Q: The target is a putative quinol monooxygenase from Streptomyces hygroscopicus, with this sequence: MSHTYLQIIVDYQIESGAEQTVLEALAHLAADSRQEPGNLSYEFFRDVEDPLHVVVLERYTDDEAFAAHRASPHFATIATEQIIPHLTERVVRTFSSR

The starting design is an 83-residue minibinder: DDFSSSSPSDIEVTFTLDKDGKLTVKVKNKKGDTKTVPATLDPEEKSVTFTNPFYGIREKIINEDFGKPMKVGDTKKAYLGAV

This is the structural model for those sequences.
């Protein structure tokens, strides 16, 4: 277990009618992301009070690992093409564990 | 954590504070096109907010770097590549 890591918290709002499309794509993105050498965890949660709101919790060993995630083929094909176009808002929080 | 480092990525945004105190962000899409739009800095929330000019999505980025003072002519980089 690493003593330091990068914690990413993503909140996004899905365009009404695109919920199933985004959730299915997100399941695939999570599975691929967990196979990255520098990914420590990738979890996503749907808000029970707002079914268009999703929270994603991602942890990476360091900044280089997170950069590799952003440069990955699965990020480009899934996140950019299948998720982001169906969102109305995205909030990205980045925290170091140190 | 003043000593954290960042790596370049294809989803890089650059924030600039002009002499009138207005913050703008230059956004680059995957084709390499760039557009510049207004941004709002909230130092207490440590956030910047803008409308992505390519997707129309409202973007907010929160990290420690946005809680630090900016001076006229300063630029800061951030990354949108979390999903």
């Amino acid at each position: 277990m690493s003593h330091t890591y990068l914690q990413i918290i993503v909140d996004y709002q899905i365009e009404s009618g695109a919920e199933q499309t985004v959730l299915e794509a997100l399941a695939h993105l999570a599975a691929d992301s967990r196979q990255e050498p520098g990914n420590l965890s990738y979890e996503f949660f749907r808000d029970v009070e707002d079914p268009l709101h999703v929270v994603v919790l991602e942890r990476y060993t360091d900044d280089e690992a997170f950069a590799a995630h952003r440069a990955s083929p699965h990020f480009a094909t899934i996140a950019t093409e299948q998720i982001i176009p169906h969102l109305t808002e995205r909030v990205v929080r980045t925290f170091s564990s140190r | 954590d003043d000593f954290s480092s960042s790596s370049p990525s294809d989803i890089e945004v650059t924030f600039t504070l002009d002499k009138d105190g207005k913050l703008t962000v230059k956004v680059k899409n995957k084709k390499g096109d760039t557009k510049t739009v207004p941004a709002t800095l909230d130092p207490e929330e440590k956030s910047v907010t803008f409308t992505n000019p390519f997707y129309g999505i409202r973007e907010k980025i929160i990290n420690e770097d946005f809680g630090k003072p900016m001076k006229v002519g300063d630029t800061k980089k951030a990354y949108l590549g979390a999903v």

Where does it sit?

A: Its sixth strand pairs with the target strand running from Thr88 to Thr94, while its loops reach target residues including Arg70, Phe75 and Ile84. All structures and outcomes here are computed, and none is confirmed by experiment. Each variant is compared with the template, the best design so far.

Q: What does S5A do?

A: Predicted affinity holds level. Neither serine nor alanine keeps a target contact in this binder loop, so the hydroxyl seems dispensable.

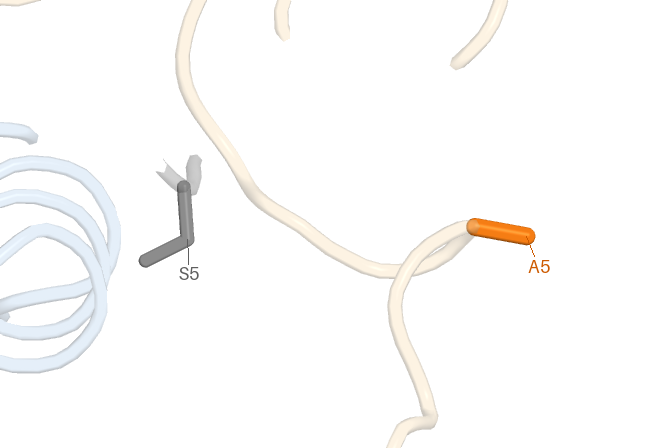
S5A, with the old binder overlaid on the new pose: the old side chain is gray, the new one orange, and target residues, blue elsewhere, are too distant to draw. These views use one predicted model apiece and draw its polar contacts as dashes; a bond that most other predictions lack is treated as absent in the text.

Q: What about S7A, R58E, K60L and L80I together?

A: Computed binding drops sharply, and the variant cannot be placed reliably. In the template, binder Arg58 forms a salt bridge with target Glu89, so a glutamate there might be repelled, though any of the changes could contribute.

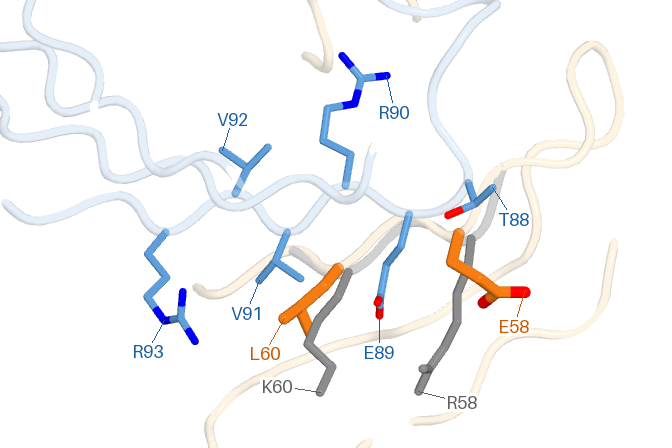
R58E and K60L, overlaid on the earlier pose beside target Thr88 through Arg93.

Q: And D1E, E59Q, K60R and N63V?

A: Predicted affinity falls steeply, again without a trustworthy pose. Glutamine lacks the charge that pairs binder Glu59 with target Arg90, which is one possible cause.

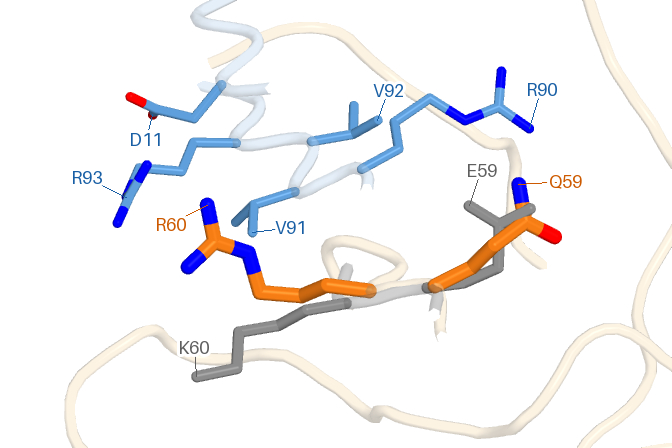
K60R and E59Q, overlaid on the earlier pose near target Asp11 and Arg90 through Arg93.

Q: How does I57E fare?

A: It is expected to reduce affinity. Binder Ile57, on the pairing strand, rests against target Leu87. Glutamate keeps that contact and adds target Thr88, but a charge probably suits the greasy leucine poorly.

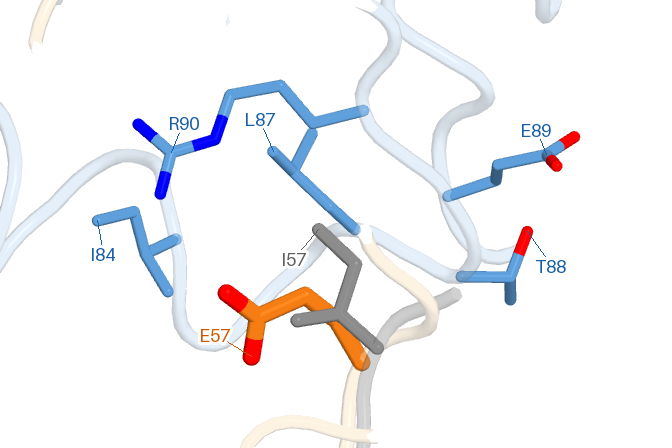
I57E among target Ile84, Leu87 and Thr88.

Q: What happens with I62V?

A: Computed binding goes up, making this the template. Valine keeps the backbone hydrogen bonds to target Val92 and Thr94 and the contact with target Arg93. It loses target Val91, while binder Val83 leaves target Ile83 and Ile84. These losses do not explain the gain.

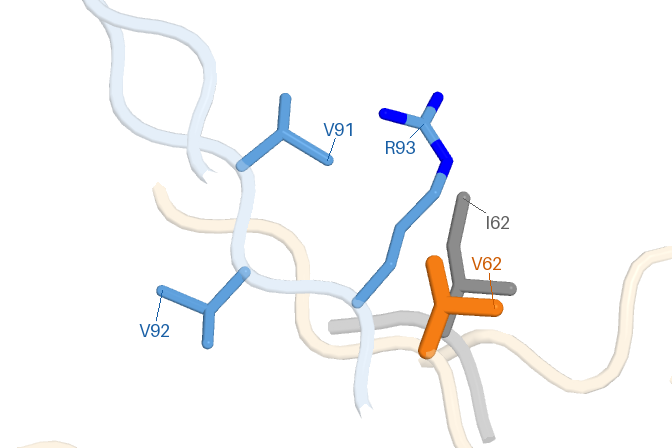
I62V beside target Val91, Val92 and Arg93.

Q: And S4P with P43V?

A: Predicted affinity rises, and both loop changes are kept. Binder Pro4 grazes target Asp63, where serine had no stable contact, and position 43 stays off the interface. Binder Val83 loses target Phe75. Altered loop stiffness might matter, but neither change can be credited alone.

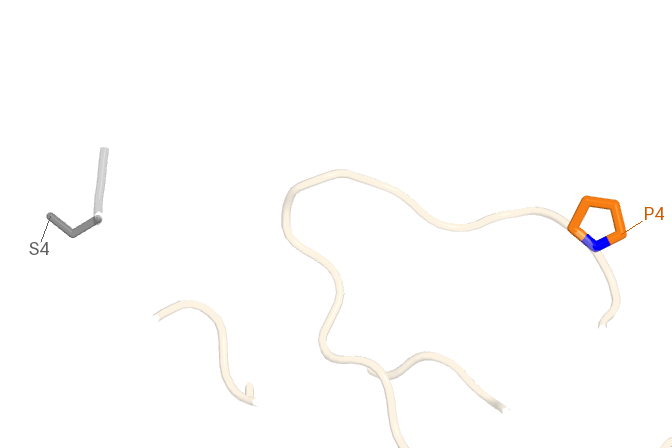
S4P, with the old binder overlaid on the new pose and no target residue in range.

Q: What does P4K do?

A: Computed binding goes down. Lysine loses the faint touch on target Asp63, and it may also loosen a loop that proline restrains.

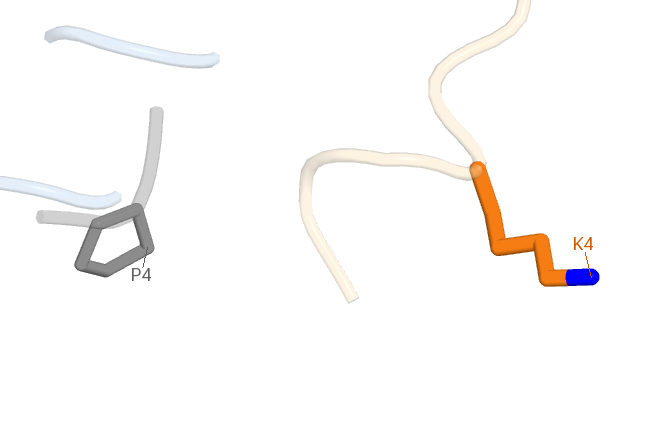
P4K, with the old binder superimposed on the new pose and no target residue close enough to show.

Q: How about Y55F?

A: Predicted affinity is essentially unchanged. Either ring lies against target Ile84 from this binder loop, suggesting that the hydroxyl adds little.

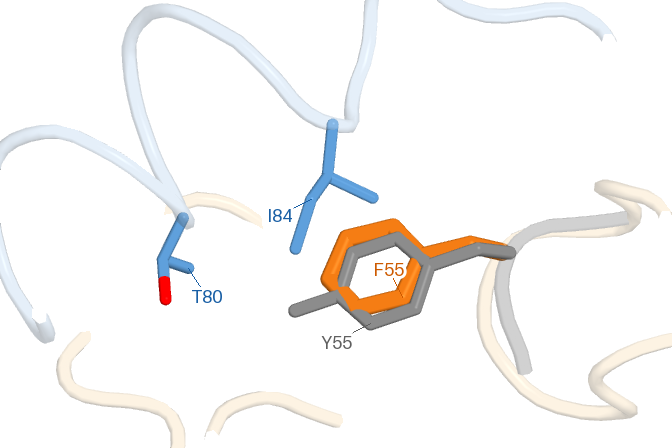
Y55F near target Thr80 and Ile84.

Q: And S5Q?

A: Computed binding stays about the same. Binder Ser5 now brushes target Asp63, Glu64, Ala67 and Arg70, whereas glutamine brushes only Ala67. Such glancing helix contacts apparently count for little.

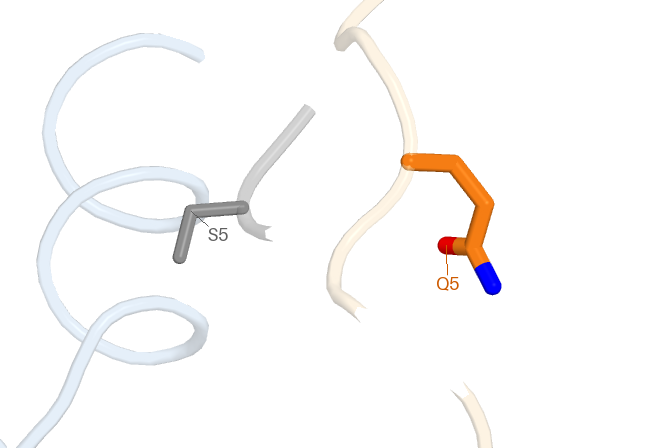
S5Q, with the old binder laid over the new pose and no target residue within drawing distance.

Q: What comes of S6A, V13L, T34V and N63D?

A: Together they are expected to enhance affinity, and all enter the template. Binder Ala6 newly skims target Ala67 and Arg70, and binder Val83 gains target Thr80. Binder strand positions 13 and 34 stay off the interface, while 63 still grazes target Thr94. Which change helps is unresolved.

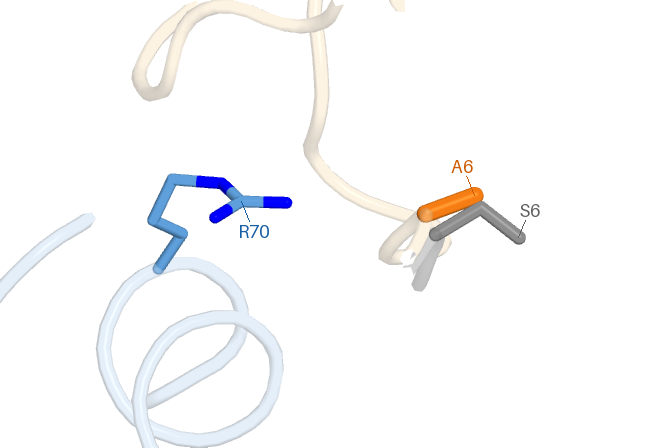
S6A beside target Arg70.

Q: What does F3S do?

A: Predicted affinity barely moves. Neither the ring nor the serine holds a target contact from this loop near the binder's N-terminus.

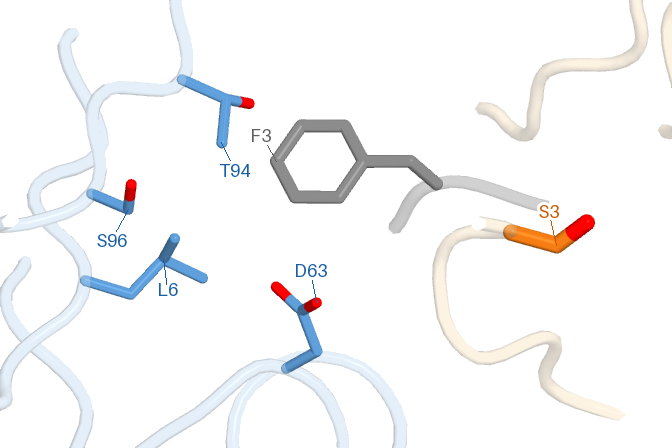
F3S with target Leu6, Asp63, Thr94 and Ser96.

Q: And Y55N, K60R, Y79F and L80M?

A: Computed binding is about level, so the template stands. Binder Asn55 and Met80 make lighter contact with target Ile84 and Val92, respectively, and binder Phe79 still skims target Arg70. Binder Arg60 preserves the strand pairing but approaches the like charge of target Arg93. Meanwhile binder Ile57 gains target Ile84 and Glu89, so gains and losses may cancel.

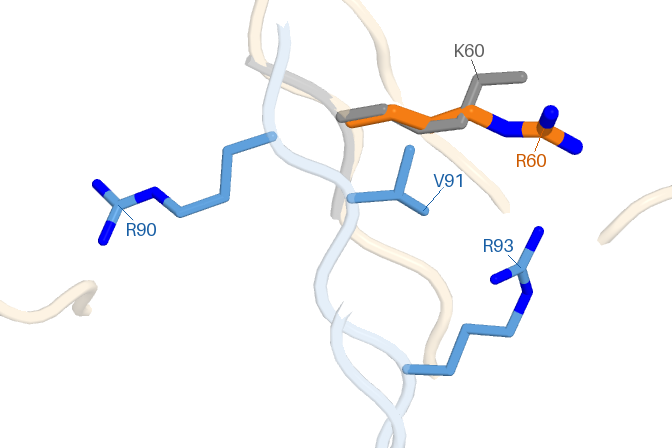
K60R beside target Arg90, Val91 and Arg93.

Q: What about Y55G with E59Q?

A: Predicted affinity falls a long way. Glycine gives up target Ile84, and glutamine trades the salt bridge to target Arg90 for a faint touch. New contacts, from binder Ser9 to the backbone of target Arg70 and from binder Ile57 to target Glu89, do not compensate. The lost charge or glycine's flexibility could be responsible.

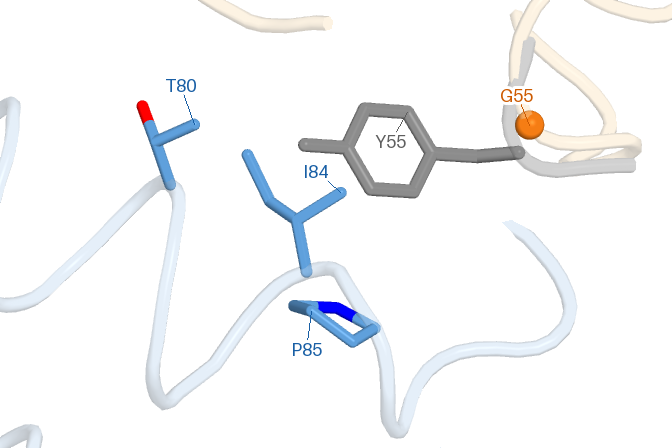
Y55G near target Thr80, Ile84 and Pro85.

Q: How does Y55T fare?

A: Computed binding goes up, and threonine is carried forward. It also gives up target Ile84, but binder Ile57 now settles against that residue and target Glu89. Removing the ring may make room, although the variant containing Y55N gains the same contacts with no net benefit.

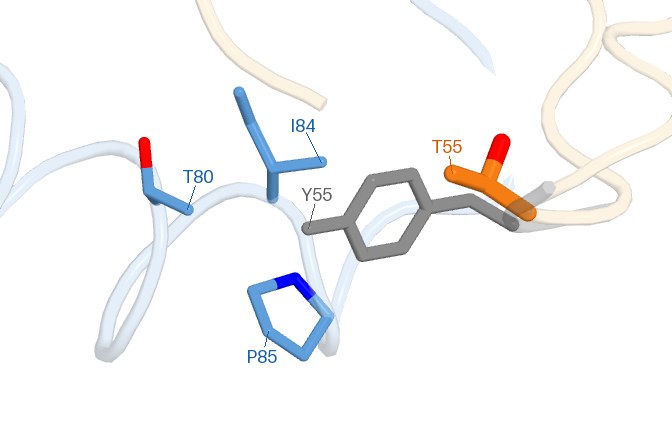
Y55T with target Thr80, Ile84 and Pro85.

Q: And D63T?

A: No real change in affinity is predicted. At this position on the pairing strand, both side chains only just reach target Thr94.

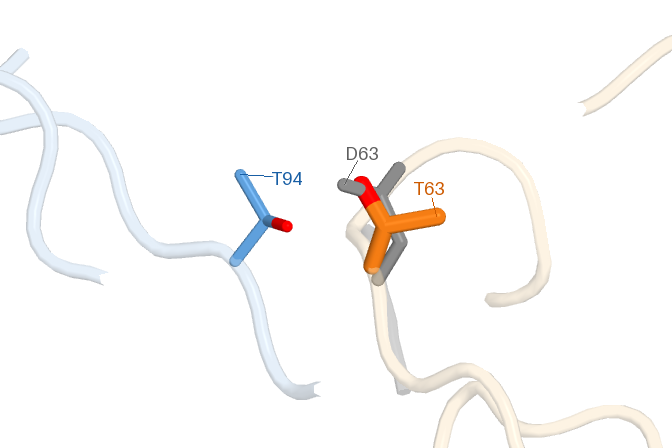
D63T beside target Thr94.

Q: What happens with P4E, R58N, E59Q and A82I?

A: They are expected to reduce affinity greatly. Binder Glu4 gains target Phe66 and a salt bridge to target Arg70, and binder Asn58 keeps the strand contacts. However, binder Gln59 holds target Arg90 through hydrogen bonds instead of a salt bridge. Binder Ile82 meets target Ile84, where alanine met target Phe75 and Thr80, and binder Leu80 shifts from target Val92 to Arg90. Lost charge and added bulk are both plausible causes.

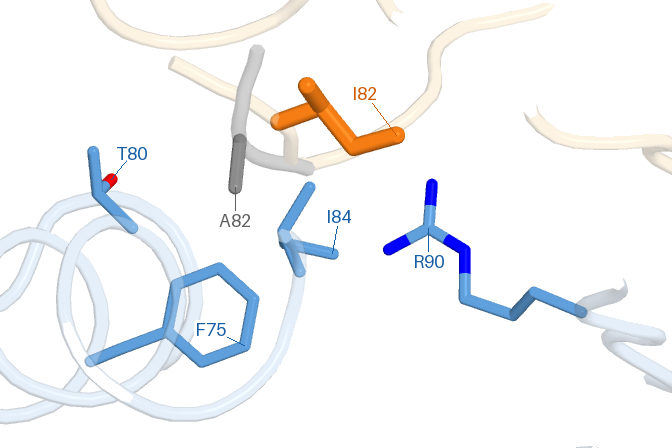
A82I among target Phe75, Thr80, Ile84 and Arg90.

Q: What does D63Y do?

A: Computed binding holds steady. Tyrosine makes fuller contact with target Thr94 than aspartate does, but binder Ala82 loses target Phe75, perhaps offsetting it.

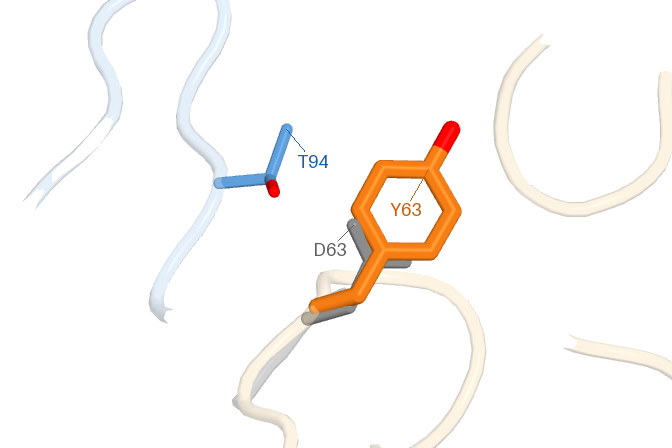
D63Y next to target Thr94.

Q: And R58N with L80A?

A: Predicted affinity falls. Binder Asn58 retains the backbone bonds to target Thr88 and Arg90 and the contact with target Glu89, though without a complementary charge. On the binder's seventh strand, Ala80 loses leucine's hold on target Val92 and merely grazes target Arg90. Either loss could matter.

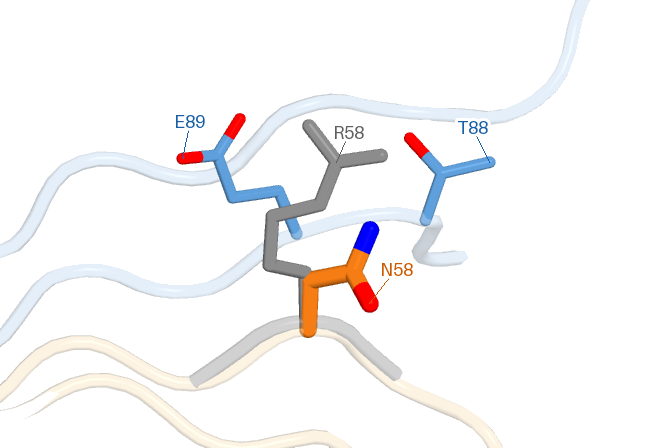
R58N beside target Thr88 and Glu89.

Q: Which design is best overall?

A: The one carrying S4P, S6A, V13L, T34V, P43V, Y55T, I62V and N63D. Its computed binding is far above the start, and its interface is confidently predicted. Its sequence is: DDFPSASPSDIELTFTLDKDGKLTVKVKNKKGDVKTVPATLDVEEKSVTFTNPFTGIREKIVDEDFGKPMKVGDTKKAYLGAV

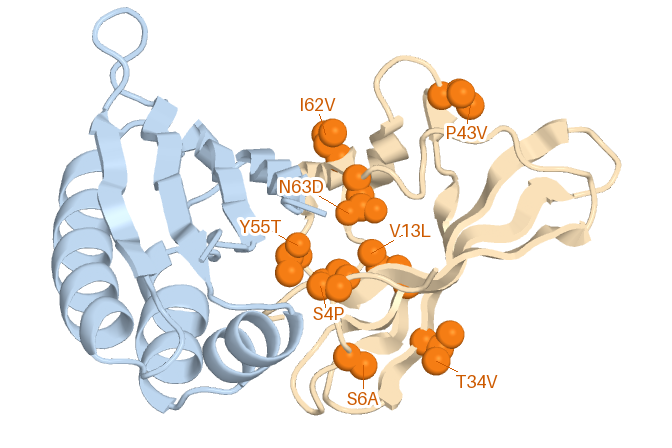
The final complex, with the target pale blue, the binder pale orange and side chains that differ from the start as orange spheres.

Q: What does this target want from a binder?

A: The predictions favor a strand whose backbone, at binder positions 58, 60 and 62, pairs with target Thr88, Arg90, Val92 and Thr94. Along it they favor hydrophobic Ile57 against target Ile84 and Leu87, and the smaller valine at 62. Binder Arg58 beside target Glu89 and binder Glu59 opposite target Arg90 look worth keeping: every variant replacing either does worse, though always alongside other changes.

Beyond that strand, the best model sets binder Leu80 on target Val92, small binder Ala82 on target Phe75 and Thr80, and binder Val83 on target Thr80 and Ile84. Binder Asp10 forms a salt bridge with target Arg70. In the binder's loops, the predictions prefer threonine to a ring at 55 and proline to lysine at 4, while positions 3 and 5, like strand position 63, appear tolerant. They argue against an acid at 57 and, less certainly, against removing the charges at 58 and 59, shrinking 80 or enlarging 82.